Client: The target is a UPF0223 family protein from Acholeplasmatales, and the binder is a nanobody. The surface it covers is mostly greasy, made of helix and a neighbouring loop, with acidic side chains and a lysine among the oily ones. These are the two sequences, numbered sequentially along each chain, so the nanobody numbers follow no antibody scheme.
Target: MKNKNYDIDFELFTVEEVVKIVGFFKLIEDAKTKRIDKDLLIRKYKEYRSIINSIALEKKYDRMLYEKSGVSIYHTIKNLH
Starting nanobody: EVQLVESGGGLVQTGGSLRLSCTASGSTSNILWMGWYRQVPGTQYELVAGIRRSGRANYEDSVKGRFTISRDNAKNTLYLQMNSLKPEDTGMYYCAGLLRSTFELSWGQGTQVTVSS

The two are predicted to dock like this:
Amino acid sequence: MKNKNYDIDFELFTVEEVVKIVGFFKLIEDAKTKRIDKDLLIRKYKEYRSIINSIALEKKYDRMLYEKSGVSIYHTIKNLH
Amino acid sequence: EVQLVESGGGLVQTGGSLRLSCTASGSTSNILWMGWYRQVPGTQYELVAGIRRSGRANYEDSVKGRFTISRDNAKNTLYLQMNSLKPEDTGMYYCAGLLRSTFELSWGQGTQVTVSS
């Protein structure tokens, strides 16, 4: 499979916001193979949602991340208990 | 990979001017955004100014009207024109580039700017 970059609507966000969005994506990807503090993941998820501020973009990026890395943000967050 | 090299720092009196340069090399088509950060020793890095590939620029409030960021895409060079310098502008200035492939910042080594009163 060809390596894929993140597909982010860069022009909608400040650089600081983009760094936070990608940091969250990497945290979700890391949760696949590493033990991640549940409270940290929840806090970063809330931060991510406040930045995105769009259910449509959340669905788009969940699909994008699944295609890139085989992980689902929704699944990862729902399975924290 | 991208390498960033800063130049143009120095010592200048209050009210003076300096022009910083940052030349990018390597996979420069991978750079979406470039910017200047500064740090006073013992403090956090502060974004001073940034510019997108489109030419859209943003500035920290304390430098608006005094600093101008610009970009020469043919030379892969970022500039920061700093006018009306104040002692509080003293610090180490770093060039940074946001990479398309990772959306991570690549950093230069920094250039010192010292503004005497």
């Amino acid at each position: 499979m060809k390596n894929k970059n993140y597909d982010i609507d860069f022009e909608l966000f400040t650089v600081e916001e983009v760094v936070k969005i990608v940091g969250f994506f990497k945290l979700i990807e890391d949760a696949k193979t590493k033990r991640i503090d549940k409270d940290l993941l929840i806090r970063k998820y809330k931060e991510y949602r406040s930045i995105i501020n769009s259910i449509a973009l959340e669905k788009k990026y969940d699909r994008m991340l699944y295609e890139k890395s085989g992980v689902s943000i929704y699944h990862t967050i729902k399975n924290l208990h | 990979e991208v390498q960033l090299v800063e130049s143009g720092g120095g010592l200048v009196q209050t009210g003076g001017s300096l022009r910083l340069s940052c030349t990018a090399s390597g996979s420069t088509s991978n750079i979406l955004w470039m910017g200047w950060y500064r740090q006073v020793p013992g403090t956090q890095y502060e974004l001073v100014a940034g510019i997108r590939r489109s030419g859209r620029a943003n500035y920290e409030d304390s430098v608006k009207g005094r600093f101008t960021i610009s970009r020469d895409n043919a030379k892969n060079t970022l500039y920061l024109q700093m006018n009306s310098l104040k002692p509080e502008d003293t610090g180490m200035y770093y060039c940074a580039g946001l990479l398309r492939s990772t959306f991570e910042l690549s950093w230069g080594q920094g250039t010192q700017v010292t503004v005497s009163s």
Which residues meet at that surface?

Consultant: On the target, F10, V15, V18 and V22 form the oily part, with Y6 and I8 beside them. E11 supplies negative charge and K26 positive charge. On the nanobody, L32 and W33 in CDR1 sit against F10 and V15. R52 in CDR2 lies on F10, forms a salt bridge with E11, and its side chain hydrogen-bonds to the backbone of F13. In CDR3, L98 covers F10 and V15, F103 reaches Y6, I8, F10, V18 and V22, and E104 pairs with K26. Everything here, structures and effects alike, is computed; no binding measurement stands behind any of it.

Client: Start with CDR2. The first round makes the substitution R52Y, replacing the arginine that touches target residues F10, E11 and F13. What happens?

Consultant: R52Y is expected to reduce affinity, so the starting design remains the current lead. The model gives no trustworthy placement for Y52, so its new contacts are unknown. A likely reason is charge: tyrosine can lie on an oily surface, but it cannot form a salt bridge with the target's E11.

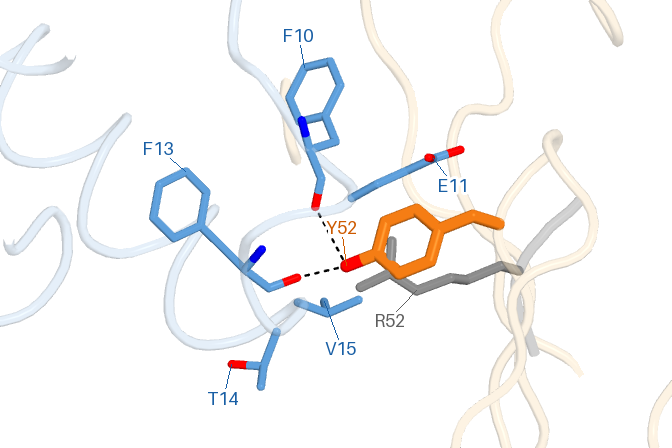
Close-up of R52Y, with the old side chain in gray, the new one in orange and target residues including F10, E11 and F13 in blue. Here and below, any dashes link polar atoms that lie close in one sampled model; some don't hold up in repeat predictions, and the text doesn't count them.

Client: The next round moves to CDR3 with S101G+F103T. In the lead, S101 only grazes the target's N5, while F103 is buried among Y6, I8, F10, V18 and V22. How does the pair do?

Consultant: It ranks far lower in the predictions, and the lead is unchanged. Neither new residue can be placed reliably. Threonine is smaller and more polar than phenylalanine, so it probably fills the oily patch less well. Still, the two substitutions arrive together, and this round cannot divide the blame.

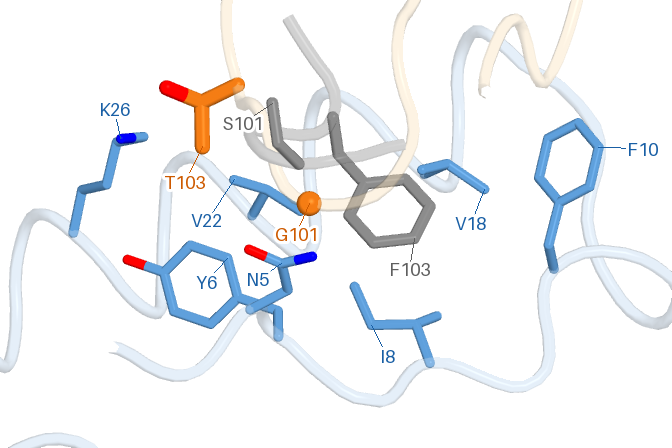
Close-up of S101G+F103T, laid onto the earlier design's pose, with target residues including N5, F10, V18 and V22.

Client: Another CDR3 pair is T102M+F103A. T102 has only slight contact with the target's Y6 and V22, and F103 has the same broad contacts as before. Does this combination change the ranking?

Consultant: Yes, it is expected to be a weaker binder than the current lead, which stays as it was. Again the model offers no dependable position for either residue. Alanine is oily but very small, so lost bulk at 103 is a plausible cause. What M102 contributes cannot be separated out.

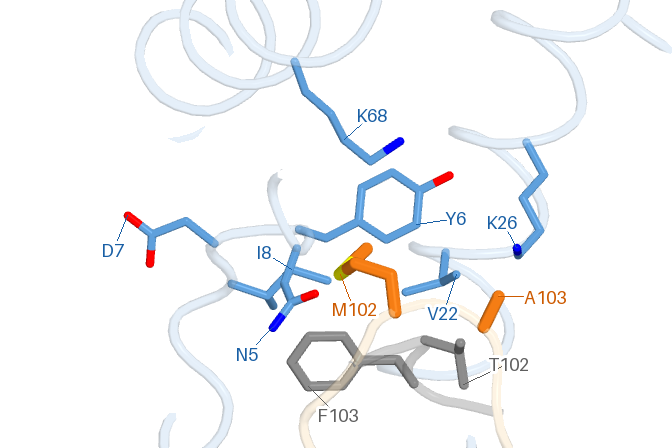
Close-up of T102M+F103A, laid onto the earlier design's pose, with target residues including Y6, I8 and V22.

Client: Further along CDR3, L105 has no lasting contact with the target. The round replaces it with arginine, L105R. What is the prediction?

Consultant: L105R is expected to enhance affinity, and it becomes the current lead. R105 now forms a salt bridge with the target's E16. The likely gain is one of charge: a leucine that was doing nothing visible at the interface gives way to a positive side chain that can pair with an acid.

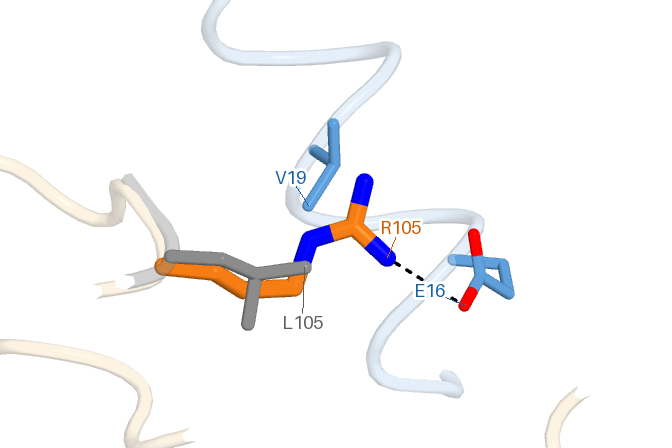
Close-up of L105R, with target residues E16 and V19.

Client: With L105R carried forward, the next round changes CDR1: L32I+W33I. L32 rests on the target's F10 and W33 on its V15. Both replacements are oily too. Where does the pair rank?

Consultant: Lower than the current lead, which therefore keeps L32 and W33. The direct contacts survive, with I32 still on F10 and I33 still on V15. The differences lie in CDR2: R52 loses its packing on F10 and its salt bridge with E11, and R56 loses a salt bridge with E11 as well. S54 gains a hydrogen bond to E11, N58 gains packing on T14, and L98 picks up V18. The lost charge pairs may outweigh those gains, but which isoleucine matters more is unresolved.

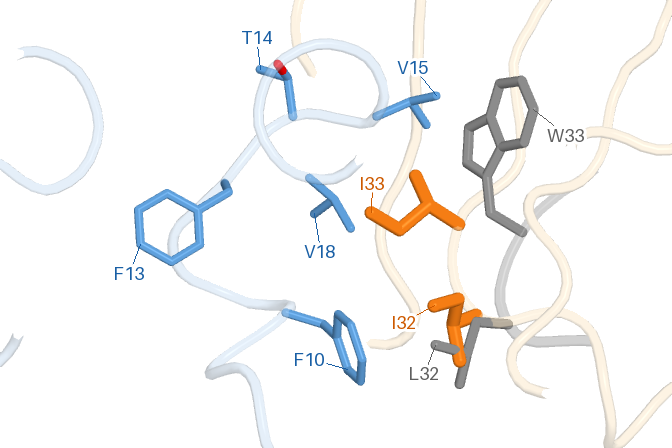
Close-up of L32I+W33I, with target residues including F10, V15 and V18.

Client: Now S101G is tried alone, on the lead that carries R105. S101 still just grazes the target's N5. Does removing its side chain matter?

Consultant: S101G is expected to be a stronger binder, and it joins L105R in the current lead. The backbone of G101 makes a hydrogen bond with the backbone of the target's Y6. Glycine is small and flexible, which may let the loop settle into that contact. The result also bears on the earlier S101G+F103T pair: it shifts suspicion toward F103T, although the two rounds start from different leads.

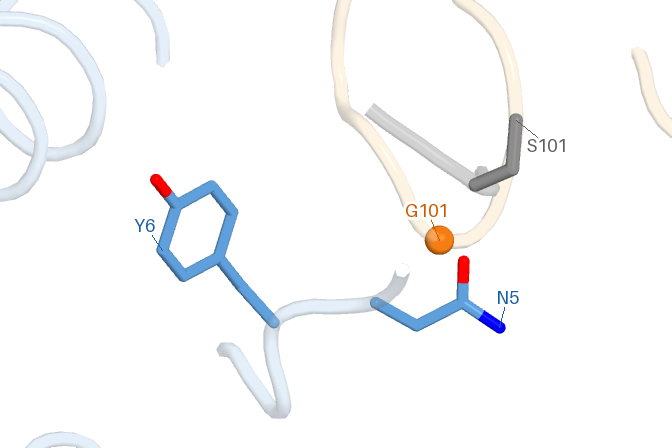
Close-up of S101G, with target residues N5 and Y6.

Client: The next round spans two loops: A57I+L98M. A57, in CDR2, has no steady contact with the target, while L98, in CDR3, lies on F10 and V15. What do the predictions say?

Consultant: The pair ranks higher, and both substitutions enter the current lead, alongside S101G and L105R. M98 keeps F10 and V15 and adds V18, which suits a long, flexible, oily side chain. I57 still has no steady contact. The contacts make M98 the easier one to explain, but with no separate test of either, the gain belongs to the pair.

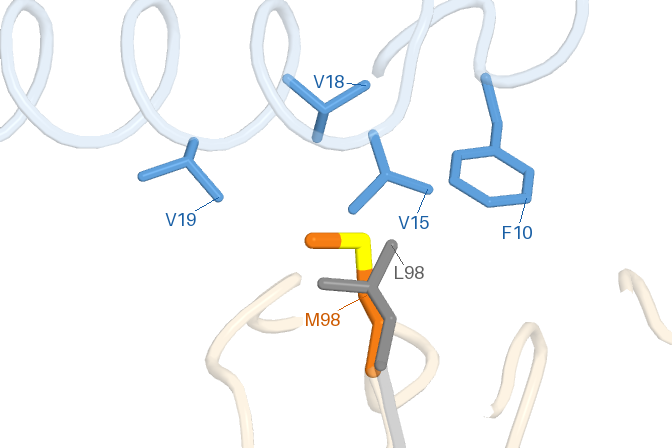
Close-up of L98M, one of the two substitutions in this round, with target residues including F10, V15 and V18.

Client: Back to position 103. In this lead, F103 lies against I8, F10, V18 and V22 on the target. The round is F103R, alone. Does a long charged side chain work there?

Consultant: F103R is expected to reduce affinity by a large margin, so F103 stays. The model finds no reliable position for R103. Its charge is probably poorly suited to a pocket lined by isoleucine, phenylalanine and valines.

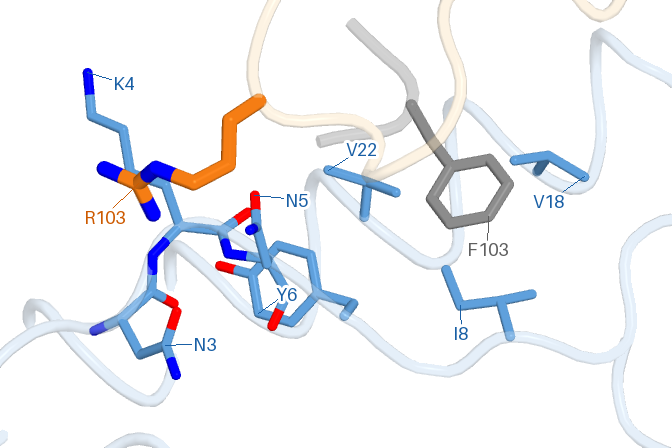
Close-up of F103R, laid onto the earlier design's pose, with target residues including I8, V18 and V22.

Client: Then G101Y, which puts a large aromatic side chain where the lead has only a backbone-to-backbone hydrogen bond with the target's Y6. Is there a difference?

Consultant: Hardly any: G101Y ranks about level with the current lead, which keeps G101. Y101 retains the backbone hydrogen bond with Y6 and also packs on N5. That extra contact appears to add little to the predicted affinity.

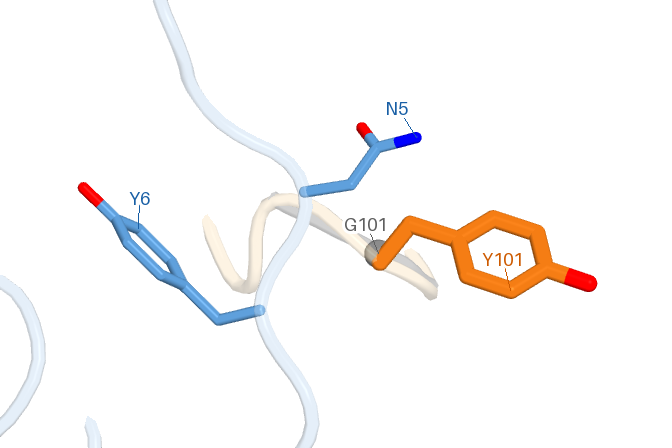
Close-up of G101Y, with target residues N5 and Y6.

Client: The next round brings in two phenylalanines, R52F+M98F. R52 lies on F10, pairs with E11, and uses its side chain to hydrogen-bond to the backbones of F10 and F13. M98 covers F10, V15 and V18. How does the double substitution fare?

Consultant: It is expected to be a much weaker binder, and R52 and M98 both remain in the lead. Neither phenylalanine is placed with confidence. F52 cannot replace the arginine's charge opposite E11, which may be part of the problem, but the pair alone cannot show how much comes from either position.

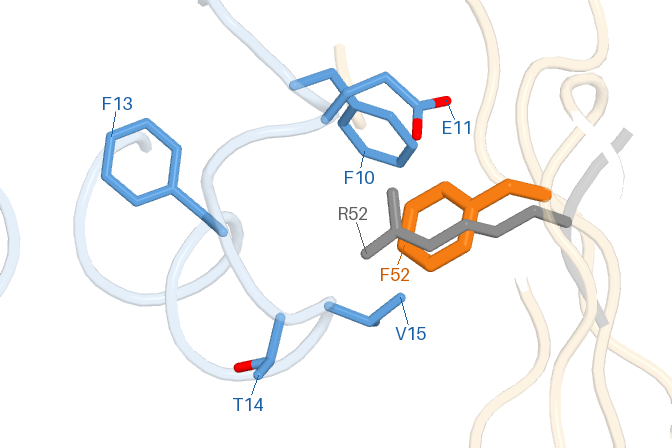
Close-up of R52F, one of the two substitutions in this round, with target residues including F10, E11 and F13.

Client: Position 103 comes up again with F103L, so one oily side chain replaces another. The phenylalanine still covers the target's I8, F10, V18 and V22. Is leucine enough?

Consultant: Not according to the predictions, where F103L ranks far lower and the lead holds. No dependable pose emerges for L103. Leucine is oily but smaller and not aromatic, so greasiness by itself seems insufficient here.

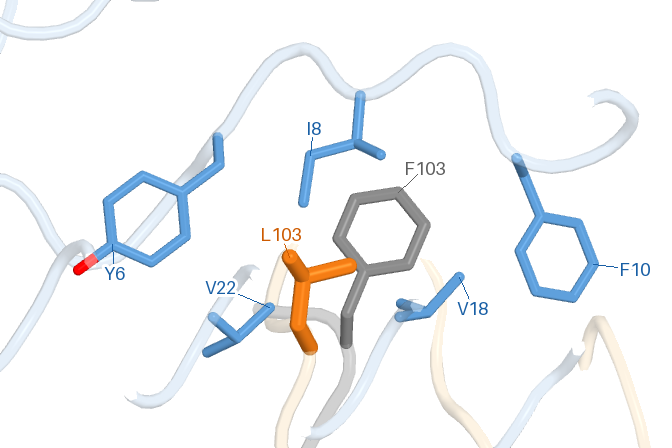
Close-up of F103L, laid onto the earlier design's pose, with target residues including I8, F10, V18 and V22.

Client: What about R105L, which restores the starting residue at 105? In the current lead, R105 has its salt bridge with the target's E16 and also packs on V19.

Consultant: R105L is expected to reduce affinity strongly, and R105 is retained. The model cannot place L105 reliably. Leucine could still offer an oily surface to V19, but it has no charge for E16, which is the likely loss. The result agrees in direction with the earlier L105R round.

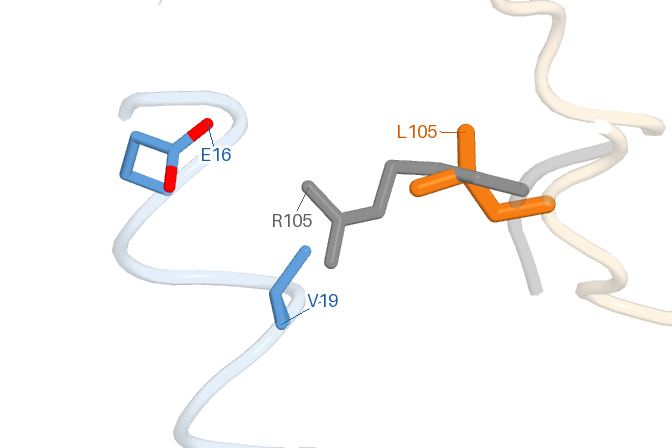
Close-up of R105L, laid onto the earlier design's pose, with target residues E16 and V19.

Client: Now M98F by itself. M98 packs on the target's F10, V15 and V18, and phenylalanine is also large and oily. Where does it rank?

Consultant: Far below the current lead, so M98 stays. Yet F98 keeps all three contacts and adds V19, so the contact picture does not explain the drop. The aromatic ring may simply fit less comfortably than the flexible methionine, but that is a guess. This also clarifies R52F+M98F: M98F alone is predicted to be enough for a large loss, leaving the share of R52F open.

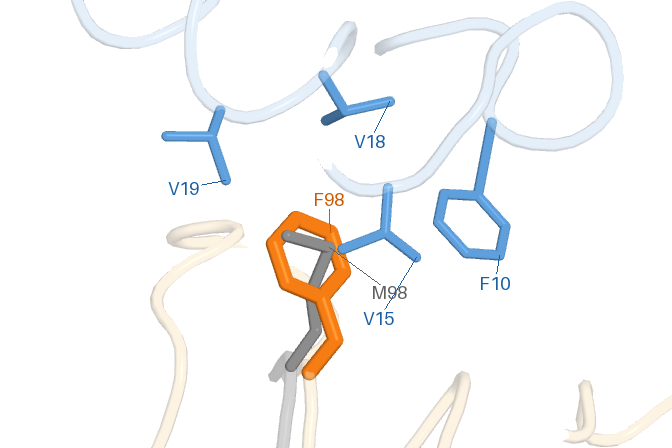
Close-up of M98F, with target residues F10, V15, V18 and V19.

Client: Position 101 gets another substitution, G101N. The glycine's contact is the backbone hydrogen bond with Y6. Does a small polar side chain shift anything?

Consultant: The ranking barely moves, and the lead keeps G101. N101 preserves the backbone hydrogen bond with Y6 and packs on the target's N5, much as Y101 does. The shared backbone contact may be why such different side chains score alike here.

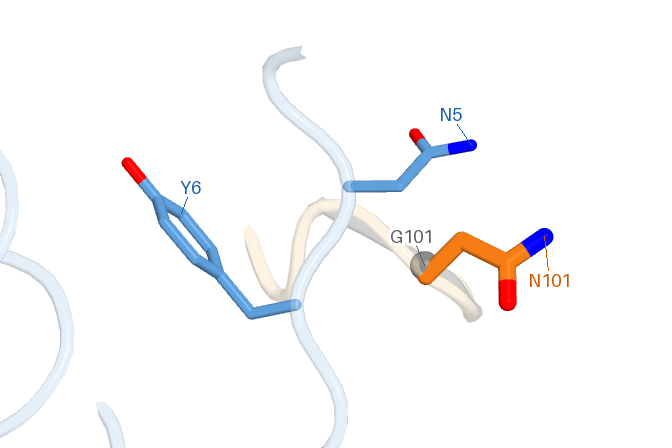
Close-up of G101N, with target residues N5 and Y6.

Client: The next round pairs CDR1 with CDR2: W33Q+R52L. W33 sits on V15, and R52 has its contacts with F10, E11 and F13. What is expected?

Consultant: A large loss of affinity, with W33 and R52 both kept in the lead. Neither replacement has a trustworthy pose. Each gives up something the site appears to use: glutamine is more polar than tryptophan, and leucine lacks arginine's charge. Their separate effects remain unknown.

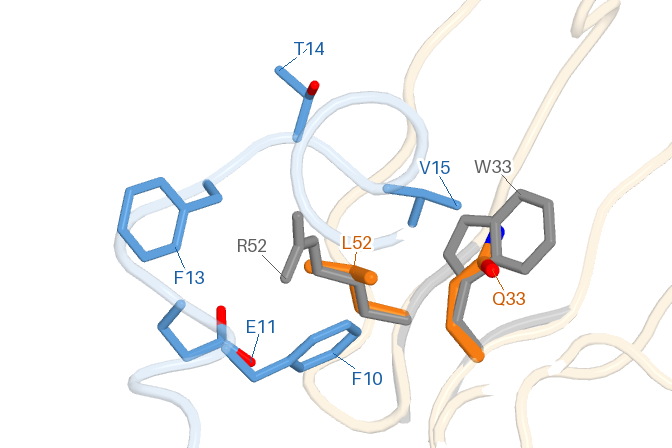
Close-up of W33Q+R52L, laid onto the earlier design's pose, with target residues including F10, E11 and V15.

Client: Could an aromatic side chain do the job at 105? The round is R105W, replacing the arginine that pairs with E16 and packs on V19.

Consultant: R105W is expected to be a far weaker binder, and the lead does not change. W105 has no confident placement. Tryptophan has bulk to offer V19, but no positive charge for E16, which fits the result for R105L.

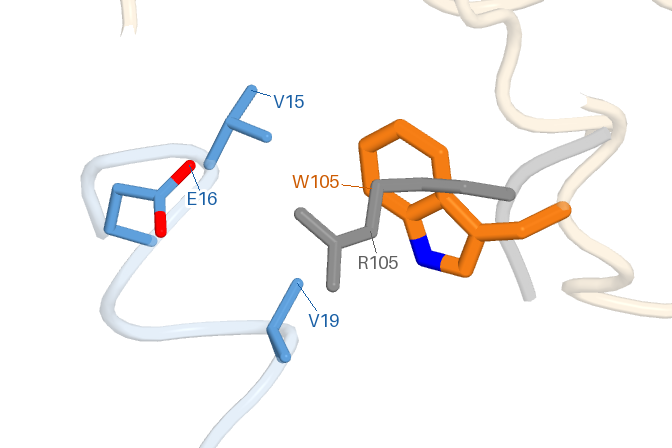
Close-up of R105W, laid onto the earlier design's pose, with target residues V15, E16 and V19.

Client: And R105G, which removes the side chain at 105 altogether, along with its reach to E16 and V19?

Consultant: This, too, ranks far lower, so R105 remains. The nanobody is modelled in a different pose, where the backbone of G105 hydrogen-bonds with the backbone of the target's Y6. Glycine has no side chain to pair with E16, a likely part of the loss, though the shifted pose means more than one contact changes.

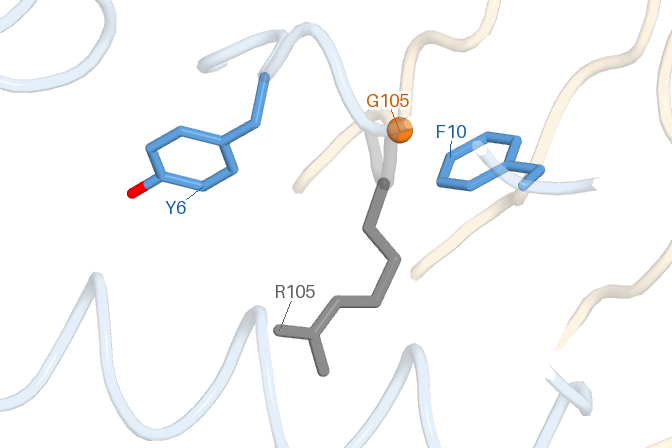
Close-up of R105G, with the old binder laid onto the new pose and target residues Y6 and F10.

Client: The next round is R52S+G101N. R52 holds its contacts with F10, E11 and F13, and G101 its backbone hydrogen bond with Y6. How does this pair compare?

Consultant: It is expected to reduce affinity greatly, and the current lead stands. S52 only brushes F10, while N101 keeps the bond with Y6 and packs on N5. Since G101N alone is nearly neutral on this same lead, the loss points to R52S. Serine is short and uncharged, so it probably cannot replace arginine's reach to E11.

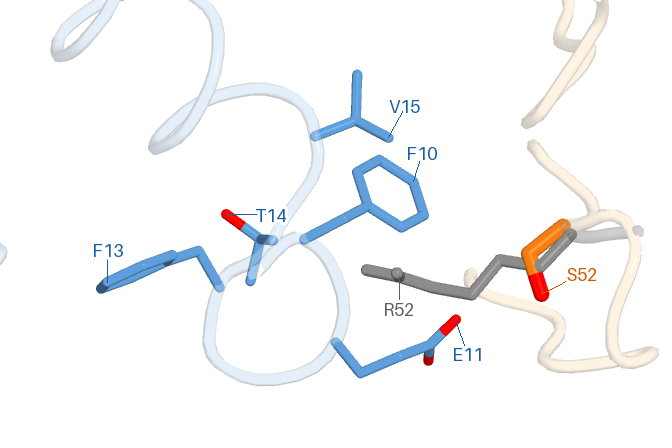
Close-up of R52S, one of the two substitutions in this round, with target residues including F10, E11 and F13.

Client: Which design comes out on top overall, and what does its interface look like?

Consultant: The best is the start plus A57I, L98M, S101G and L105R, and it is predicted to bind far more strongly than the starting design. Confidence in its modelled interface is moderate. Besides the contacts already described, framework residue Y37 hydrogen-bonds to and packs on the target's E16, L47 also packs on E16, and T102 packs on K4.
Final nanobody: EVQLVESGGGLVQTGGSLRLSCTASGSTSNILWMGWYRQVPGTQYELVAGIRRSGRINYEDSVKGRFTISRDNAKNTLYLQMNSLKPEDTGMYYCAGMLRGTFERSWGQGTQVTVSS

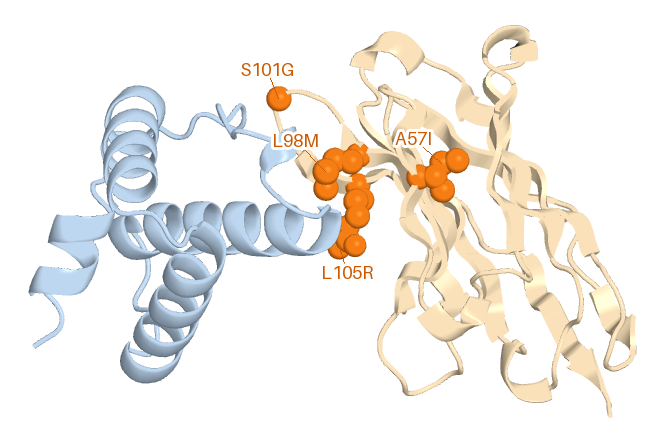
The whole final complex, with the target in pale blue, the nanobody in pale orange and the side chains that differ from the start as orange spheres.

Client: What, then, does this target want from a binder?

Consultant: The predictions favor oily side chains over F10, V15 and V18, with positive charges facing the acids. Position 103 wants phenylalanine: leucine and arginine each rank far lower alone, and threonine and alanine fall short in pairs. Position 105 wants arginine for E16, since leucine, tryptophan and glycine all lose heavily. Position 52 also favors arginine, near E11. Tyrosine alone is worse, serine does badly beside a nearly neutral partner, and phenylalanine and leucine appear only in losing pairs.

Client: And the remaining positions?

Consultant: At 98, methionine is favored over phenylalanine, while its advantage over leucine is tied up with A57I. At 101, glycine improves on serine, but tyrosine and asparagine do about as well as glycine, so what seems worth preserving is the backbone bond to Y6. L32 and W33 look worth keeping, though they are only tested in combinations. E104 pairs with K26 throughout the leads and is never varied, so keeping its negative charge is sensible but untested. The things to avoid are a charged or undersized side chain at 103, an uncharged one at 52 or 105, and the assumption that more contacts mean a stronger binder: M98F gains one and still ranks far lower.